The target is the polyhydroxyalkanoic acid system protein, and the binder is a minibinder of 89 residues.

Target sequence: MAKISVERTHDLGKEAARAKADQLAQKLSDSYGLKPQWVGDTLEFKGSGVEGAVEVGEDLIRVDVKLGLLMSAMSGMIKTEIEKALDKALA

Starting design, the first reference: SEEEIRRKADRLFRRLSRAQLRFIPELRRRGNRAALKDVLESHRAARHMYRRFREGKLPAATLLRALQYLFGAFLRHRPRVRAAARAAQ

Every structure and every outcome below is computed: a structure prediction model's interface score, not a laboratory assay, decides whether a variant counts as stronger or weaker.

## E41L and A45V

If E41L and A45V were made together, binding of this binder to the target would probably be badly compromised. Both residues lie on the binder's helix 2. E41 rests against S48 and G49 in a target loop, and A45 against M71 on a target helix. L41 keeps its neighbours and adds V50 and M71, while V45 adds Y32. Elsewhere, however, H48 loses its hydrogen bond to the backbone of G33, M49 loses M74, and L70 loses M71. The local gains perhaps cost more than they return. The starting design remains the reference.

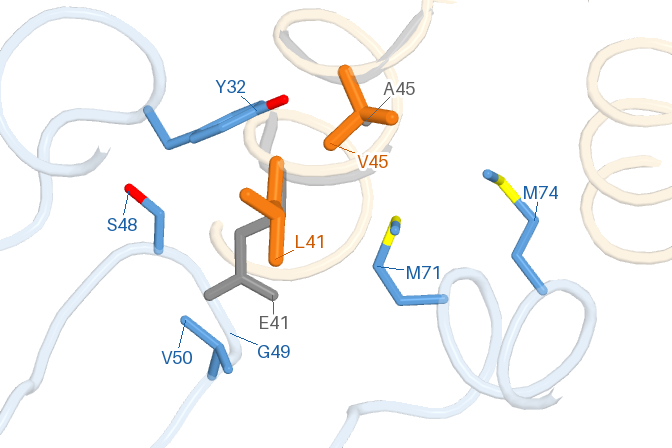
Close-up of E41L and A45V, with the old side chains in gray, the new ones in orange, and target residues including S48, G49, V50 and M71 in blue. Dashes in these pictures mark polar contacts in a single prediction; a bond that most other predictions lack is treated as absent in the text.

## R33E and H77F

When R33E and H77F are introduced, the complex with the target is predicted to be tighter. R33, on helix 2, has no steady contact with the target, and neither does E33. H77, on helix 3, packs against the target's L69 and L70, and F77 covers the same two leucines. A nonpolar ring probably suits them better than the more polar imidazole, although the pair was not separated. A73 of the binder loses its contact with L70. Both mutations enter the reference.

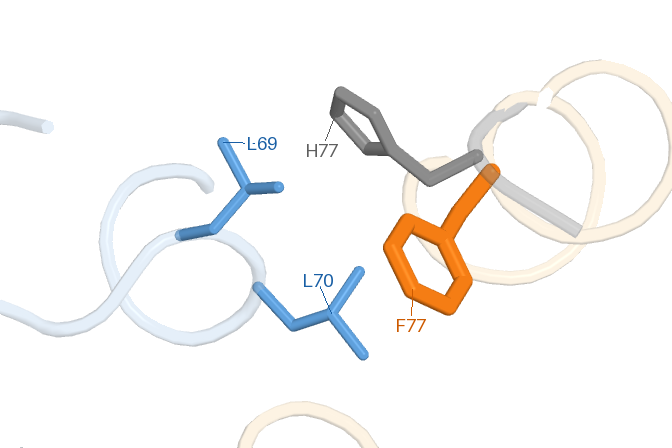
Close-up of H77F beside target residues L69 and L70.

## R6K, D38Y and E41D

It is through R6K, D38Y and E41D that the binder is modified, and its affinity for the target is predicted to rise. R6 lies on helix 1, away from any steady target contact, and K6 stays equally uninvolved. On helix 2, D38 packs against L69 and L70; Y38 keeps both and reaches M1. D41 retains the contacts of E41 with S48 and G49 on a shorter acidic side chain. The larger, aromatic surface of Y38 may contribute, but the three mutations are not separated. All three are carried forward.

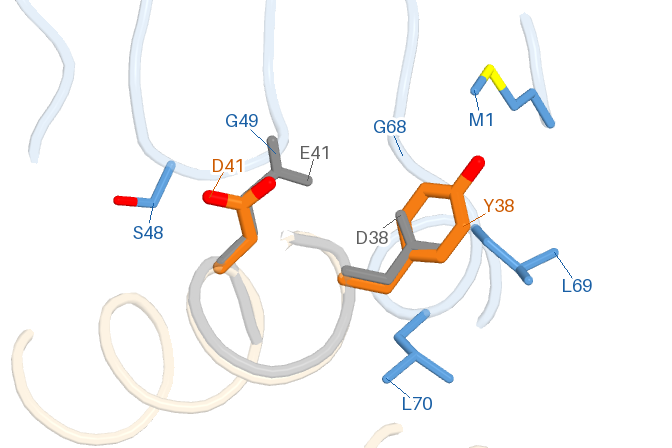
Close-up of D38Y and E41D, with target residues M1, S48, G49, G68, L69 and L70.

## A45L and M49F

Bearing the A45L and M49F substitutions, the binder is expected to bind the target far less strongly. In the reference, A45 packs on M71, and M49, one helical turn further along, packs on Y32 and M74. The variant's modelled pose is too uncertain for its new contacts to be read. Both replacements are nonpolar, so lost hydrophobic character does not explain the fall; added bulk at A45 may. The reference is unchanged.

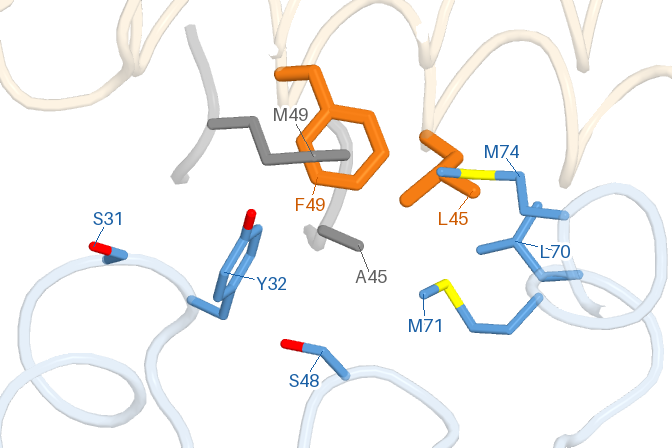
Close-up of A45L and M49F near target residues Y32, M71 and M74.

## R52A and R65K

If R52A and R65K were made, binding of this binder to the target would probably be severely compromised. R52, on helix 2, hydrogen-bonds to the backbone of the target's D30 and packs against that residue. R65, on helix 3, lies against M77. The model offers no dependable placement for the variant. Alanine has no side-chain group able to replace the arginine's hydrogen bond, which plausibly matters more than exchanging one positive charge for another at position 65. Neither mutation is kept.

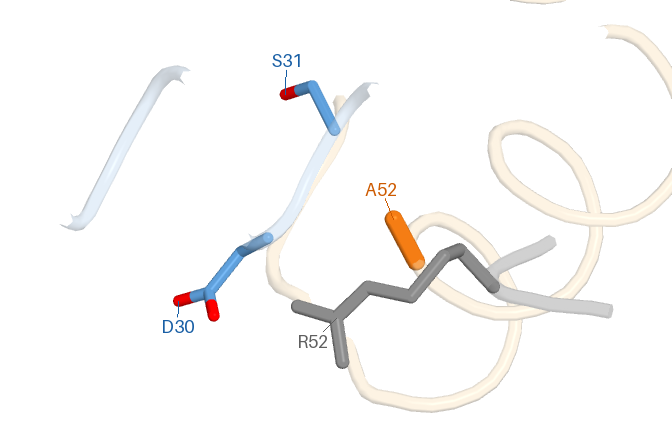
Close-up of R52A beside target residues D30 and S31.

## R44H and L70N

When R44H and L70N are introduced, the complex with the target is predicted to be much weaker. R44 only grazes S48, whereas the binder's L70, on helix 3, packs between M71 and M74 of the target. The predicted pose is not reliable enough to show what H44 or N70 does. Asparagine places a polar amide where leucine had met two nonpolar side chains, a likely penalty, though R44H may share in it. The reference keeps R44 and L70.

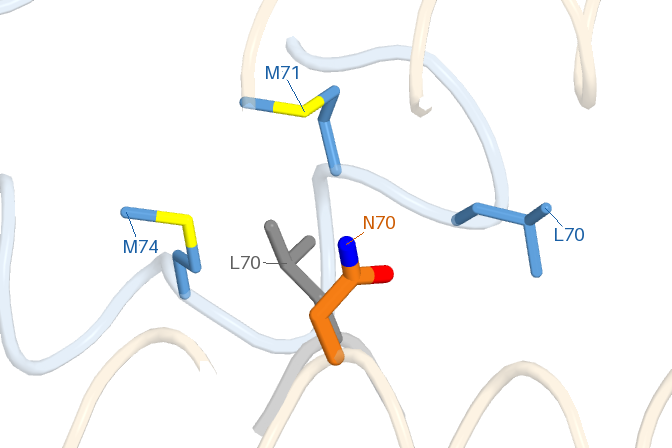
Close-up of L70N with target residues L70, M71 and M74.

## Y38D and D41L

It is through Y38D and D41L that the binder is modified, and its affinity for the target is predicted to fall steeply. Y38 touches M1, L69 and L70; D38 retains only L70. L41 still packs on S48 and G49 and gains V50 and M71, as it did in the starting design. The shorter side chain at position 38 probably gives up useful surface, and the extra contacts of L41 do not compensate. The reference still carries Y38 and D41.

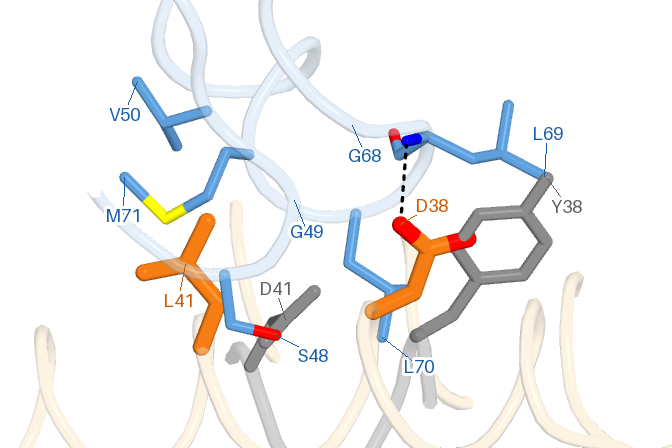
Close-up of Y38D and D41L, with target residues including S48, G49, L69, L70 and M71.

## R65F and F77Y

Bearing the R65F and F77Y substitutions, the binder is expected to bind the target far less strongly. Both positions are on helix 3: R65 packs on M77, and F77 on L69 and L70. No trustworthy arrangement emerges for the new side chains. The reference contacts do not explain the size of the loss, since phenylalanine could in principle suit a methionine and tyrosine keeps the aromatic ring. Both mutations are set aside.

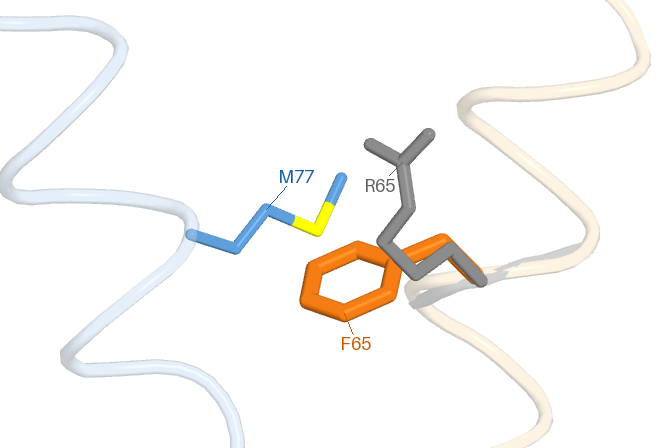
Close-up of R65F beside target residue M77.

## Y38F and F77I

If Y38F and F77I were made, binding of this binder to the target would probably be greatly compromised. Y38 meets M1, L69 and L70, and F77 shares the two leucines from helix 3. Y38F removes only a hydroxyl group, while F77I replaces an aromatic ring with a branched aliphatic chain. The variant's pose is poorly determined, so its contacts cannot be compared. Both new residues are hydrophobic, which suggests that greasiness alone is not enough here. The reference stands.

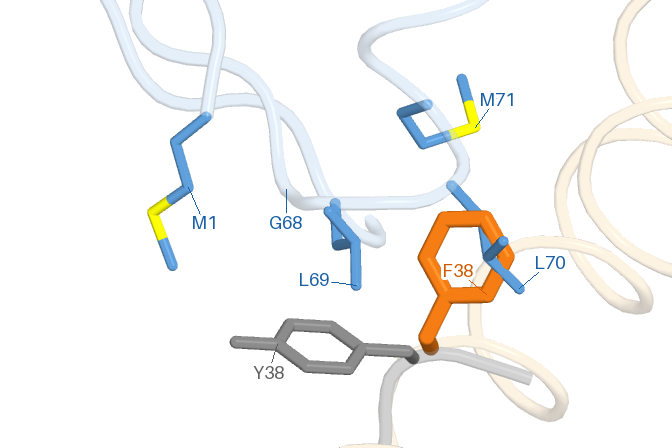
Close-up of Y38F near target residues M1, G68, L69, L70 and M71.

## A66L and L70F

When A66L and L70F are introduced, the complex with the target is predicted to be much weaker. The binder's A66 packs on M74 and M77, and its L70 on M71 and M74, so the two neighbours on helix 3 share a methionine. The model does not place the altered interface with confidence. Both mutations add volume to positions already in contact, and crowding is a reasonable inference. The reference retains A66 and L70.

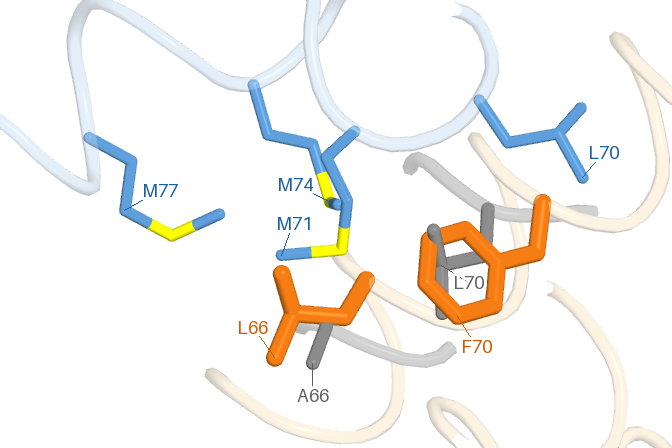
Close-up of A66L and L70F with target residues L70, M71, M74 and M77.

## A73K and F77H

It is through A73K and F77H that the binder is modified, and its affinity for the target is predicted to fall sharply. A73 of the binder lightly touches L70 and A73 of the target; K73 keeps only a slight contact with the target's A73. F77 packs on L69 and L70, but H77 has no steady contact. The whole pose also shifts, so these losses cannot be assigned to one mutation. A charged lysine and a more polar ring probably fit this nonpolar region poorly. Neither is adopted.

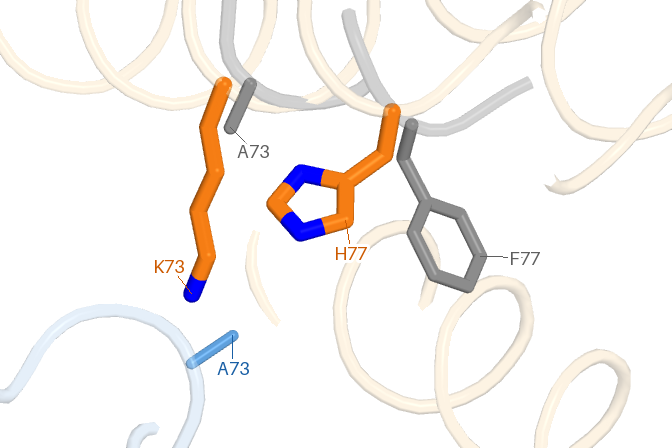
Close-up of A73K and F77H near target residue A73.

## D41V, A45I and R52F

Bearing the D41V, A45I and R52F substitutions, the binder is expected to bind the target far less strongly. The three residues span helix 2: D41 packs on S48 and G49, A45 on M71, and R52 both packs on D30 and hydrogen-bonds to its backbone. The new pose is too doubtful to interpret. F52 cannot supply a side-chain hydrogen bond, a probable part of the loss, but the other two changes are not excluded. The reference is retained.

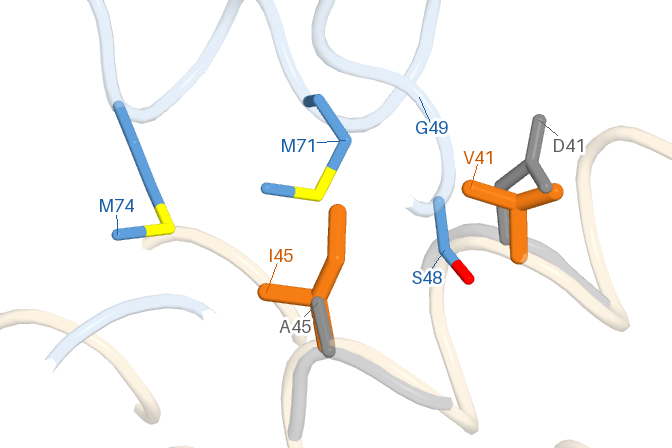
Close-up of D41V and A45I with target residues S48, G49, M71 and M74.

## S42Y, R52K and Y69W

If S42Y, R52K and Y69W were made, binding of this binder to the target would probably be heavily compromised. S42 packs on the target's L70, R52 holds the backbone of D30, and Y69, on helix 3, packs on A73 and M77. The variant's contacts remain unresolved. Lysine keeps the positive charge at position 52, so charge loss is not the explanation; the greater bulk of Y42 and W69 may be. None of the three is carried forward.

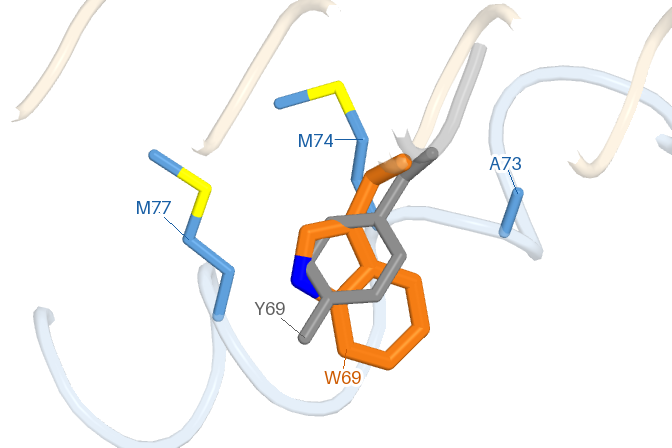
Close-up of Y69W with target residues A73, M74 and M77.

## R44S and A66V

When R44S and A66V are introduced, the complex with the target is predicted to be much weaker. R44 makes only a marginal contact with S48, while A66 packs on M74 and M77. The model again gives no firm position for the replacements. Valine is bulkier than alanine, which may disturb the fit against the two methionines, although R44S is not ruled out. The reference is as before.

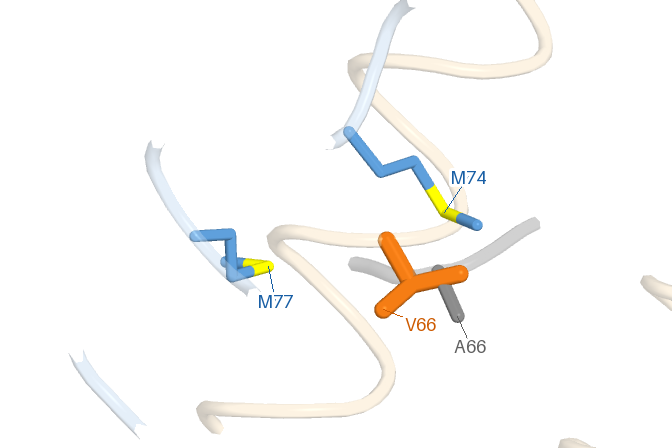
Close-up of A66V beside target residues M74 and M77.

## L70Y and F74E

It is through L70Y and F74E that the binder is modified, and its affinity for the target is predicted to fall greatly. The binder's L70 packs on M71 and M74, and F74, one turn along helix 3, just reaches the target's L70. How Y70 and E74 sit cannot be established. Glutamate brings negative charge to a nonpolar neighbourhood, and tyrosine adds size and a hydroxyl group; either could be costly. Both are discarded.

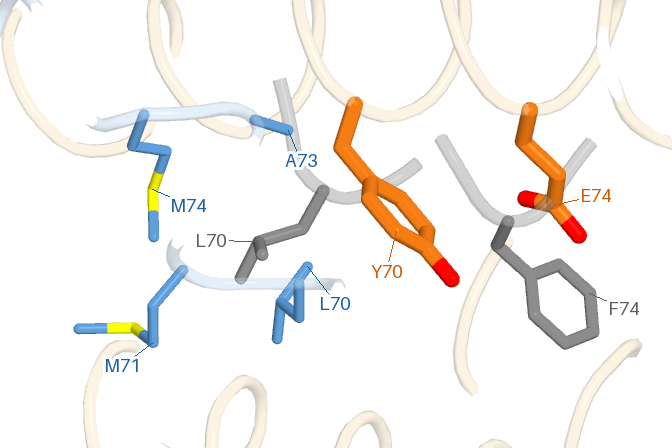
Close-up of L70Y and F74E with target residues L70, M71, A73 and M74.

## R52P and Y69E

Bearing the R52P and Y69E substitutions, the binder is expected to bind the target far less strongly. R52 contacts D30 by packing and a hydrogen bond to its backbone; Y69 packs on A73 and M77. The variant has no well-defined pose. Proline is poorly tolerated within helices and lacks arginine's side-chain hydrogen bonding, while E69 sets a charge among nonpolar residues, so both probably contribute. The reference keeps R52 and Y69.

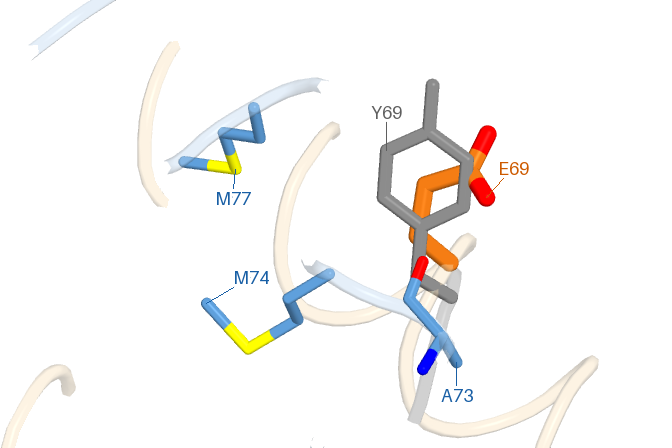
Close-up of Y69E with target residues A73, M74 and M77.

## H48N and A73M

If H48N and A73M were made, binding of this binder to the target would probably be strongly compromised. H48, on helix 2, hydrogen-bonds to the backbone of D30 and G33 and packs on Y32 and G33. The binder's A73 makes light contact with L70 and A73. The prediction leaves the new contacts open. Asparagine can still hydrogen-bond but is smaller and has no ring, so it may not replace histidine's combined role. Neither mutation is retained.

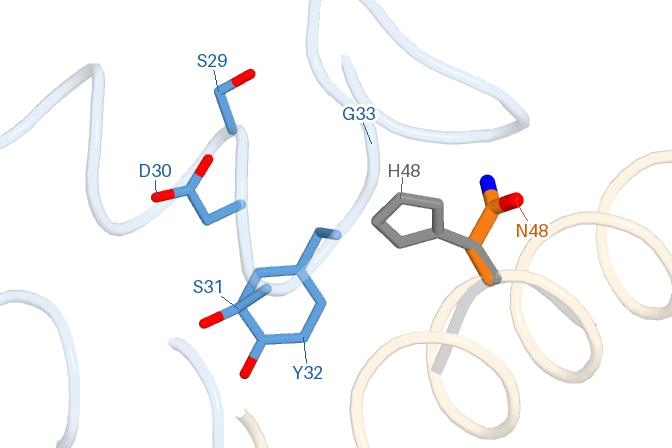
Close-up of H48N with target residues S29, D30, S31, Y32 and G33.

## Y38E and Y69L

When Y38E and Y69L are introduced, the complex with the target is predicted to be tighter. E38 gives up M1 but packs on G68, L69 and L70, and its side chain hydrogen-bonds to the backbone of L69 and L70. L69 of the binder keeps A73 and M77 and adds M74. R52 gains packing on S31, while M49 loses Y32. The new hydrogen bonds and the nonpolar leucine both plausibly help, but their shares are unknown. Both mutations join the reference.

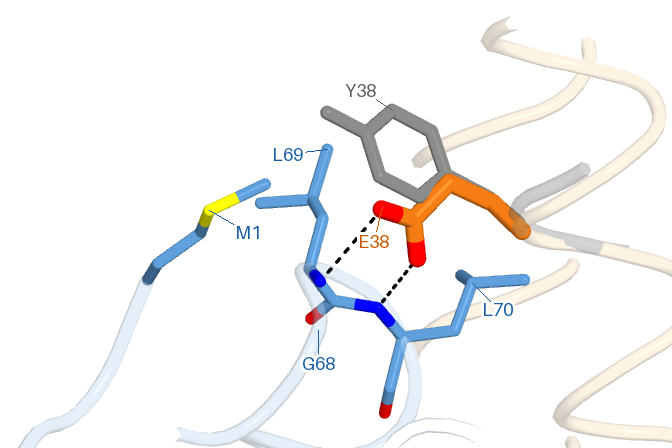
Close-up of Y38E with target residues M1, G68, L69 and L70.

## What this target wants from a binder

The best design overall is this final reference, which carries R6K, R33E, D38E, E41D, Y69L and H77F and is predicted to bind far more strongly than the starting design.

Final design: SEEEIKRKADRLFRRLSRAQLRFIPELRRRGNEAALKEVLDSHRAARHMYRRFREGKLPAATLLRALQLLFGAFLRFRPRVRAAARAAQ

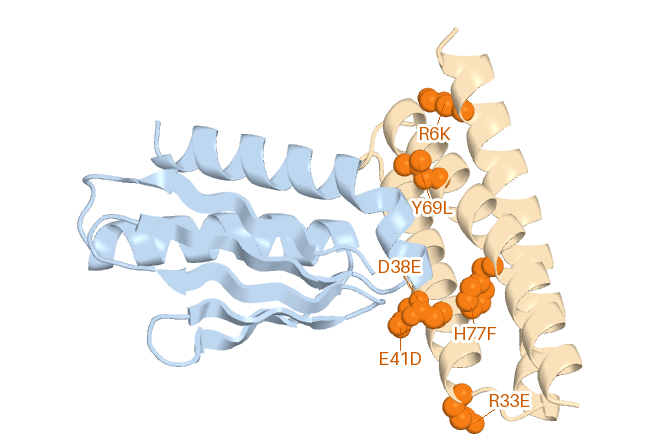
The whole final complex, with the target in pale blue, the binder in pale orange, and the side chains that differ from the start as orange spheres.

The predictions favor a binder that lays two helices against the target, with nonpolar side chains over its leucines and methionines and polar ones at exposed backbone. On helix 3, L69 and L70 of the binder cover M71, A73, M74 and M77, and F77 covers L69 and L70. Tyrosine, isoleucine and histidine at position 77 appear only in weaker variants, as do asparagine, phenylalanine and tyrosine at position 70.

On helix 2, position 38 favors a side chain that can reach L69 and L70: tyrosine served, and glutamate also bonds to their backbone. Position 41 favors a short acid beside S48 and G49; leucine and valine there accompany losses despite leucine's added contacts. H48 and R52 are best left alone, since every replacement tried falls in a weaker variant.

Small residues also matter. A45 and A66 sit against methionines, and each larger nonpolar residue tried there coincides with a large predicted loss. Charge beside the methionines, as in Y69E, is likewise best avoided. Because these mutations were made in combination, each lesson remains an inference about a position, not an isolated effect.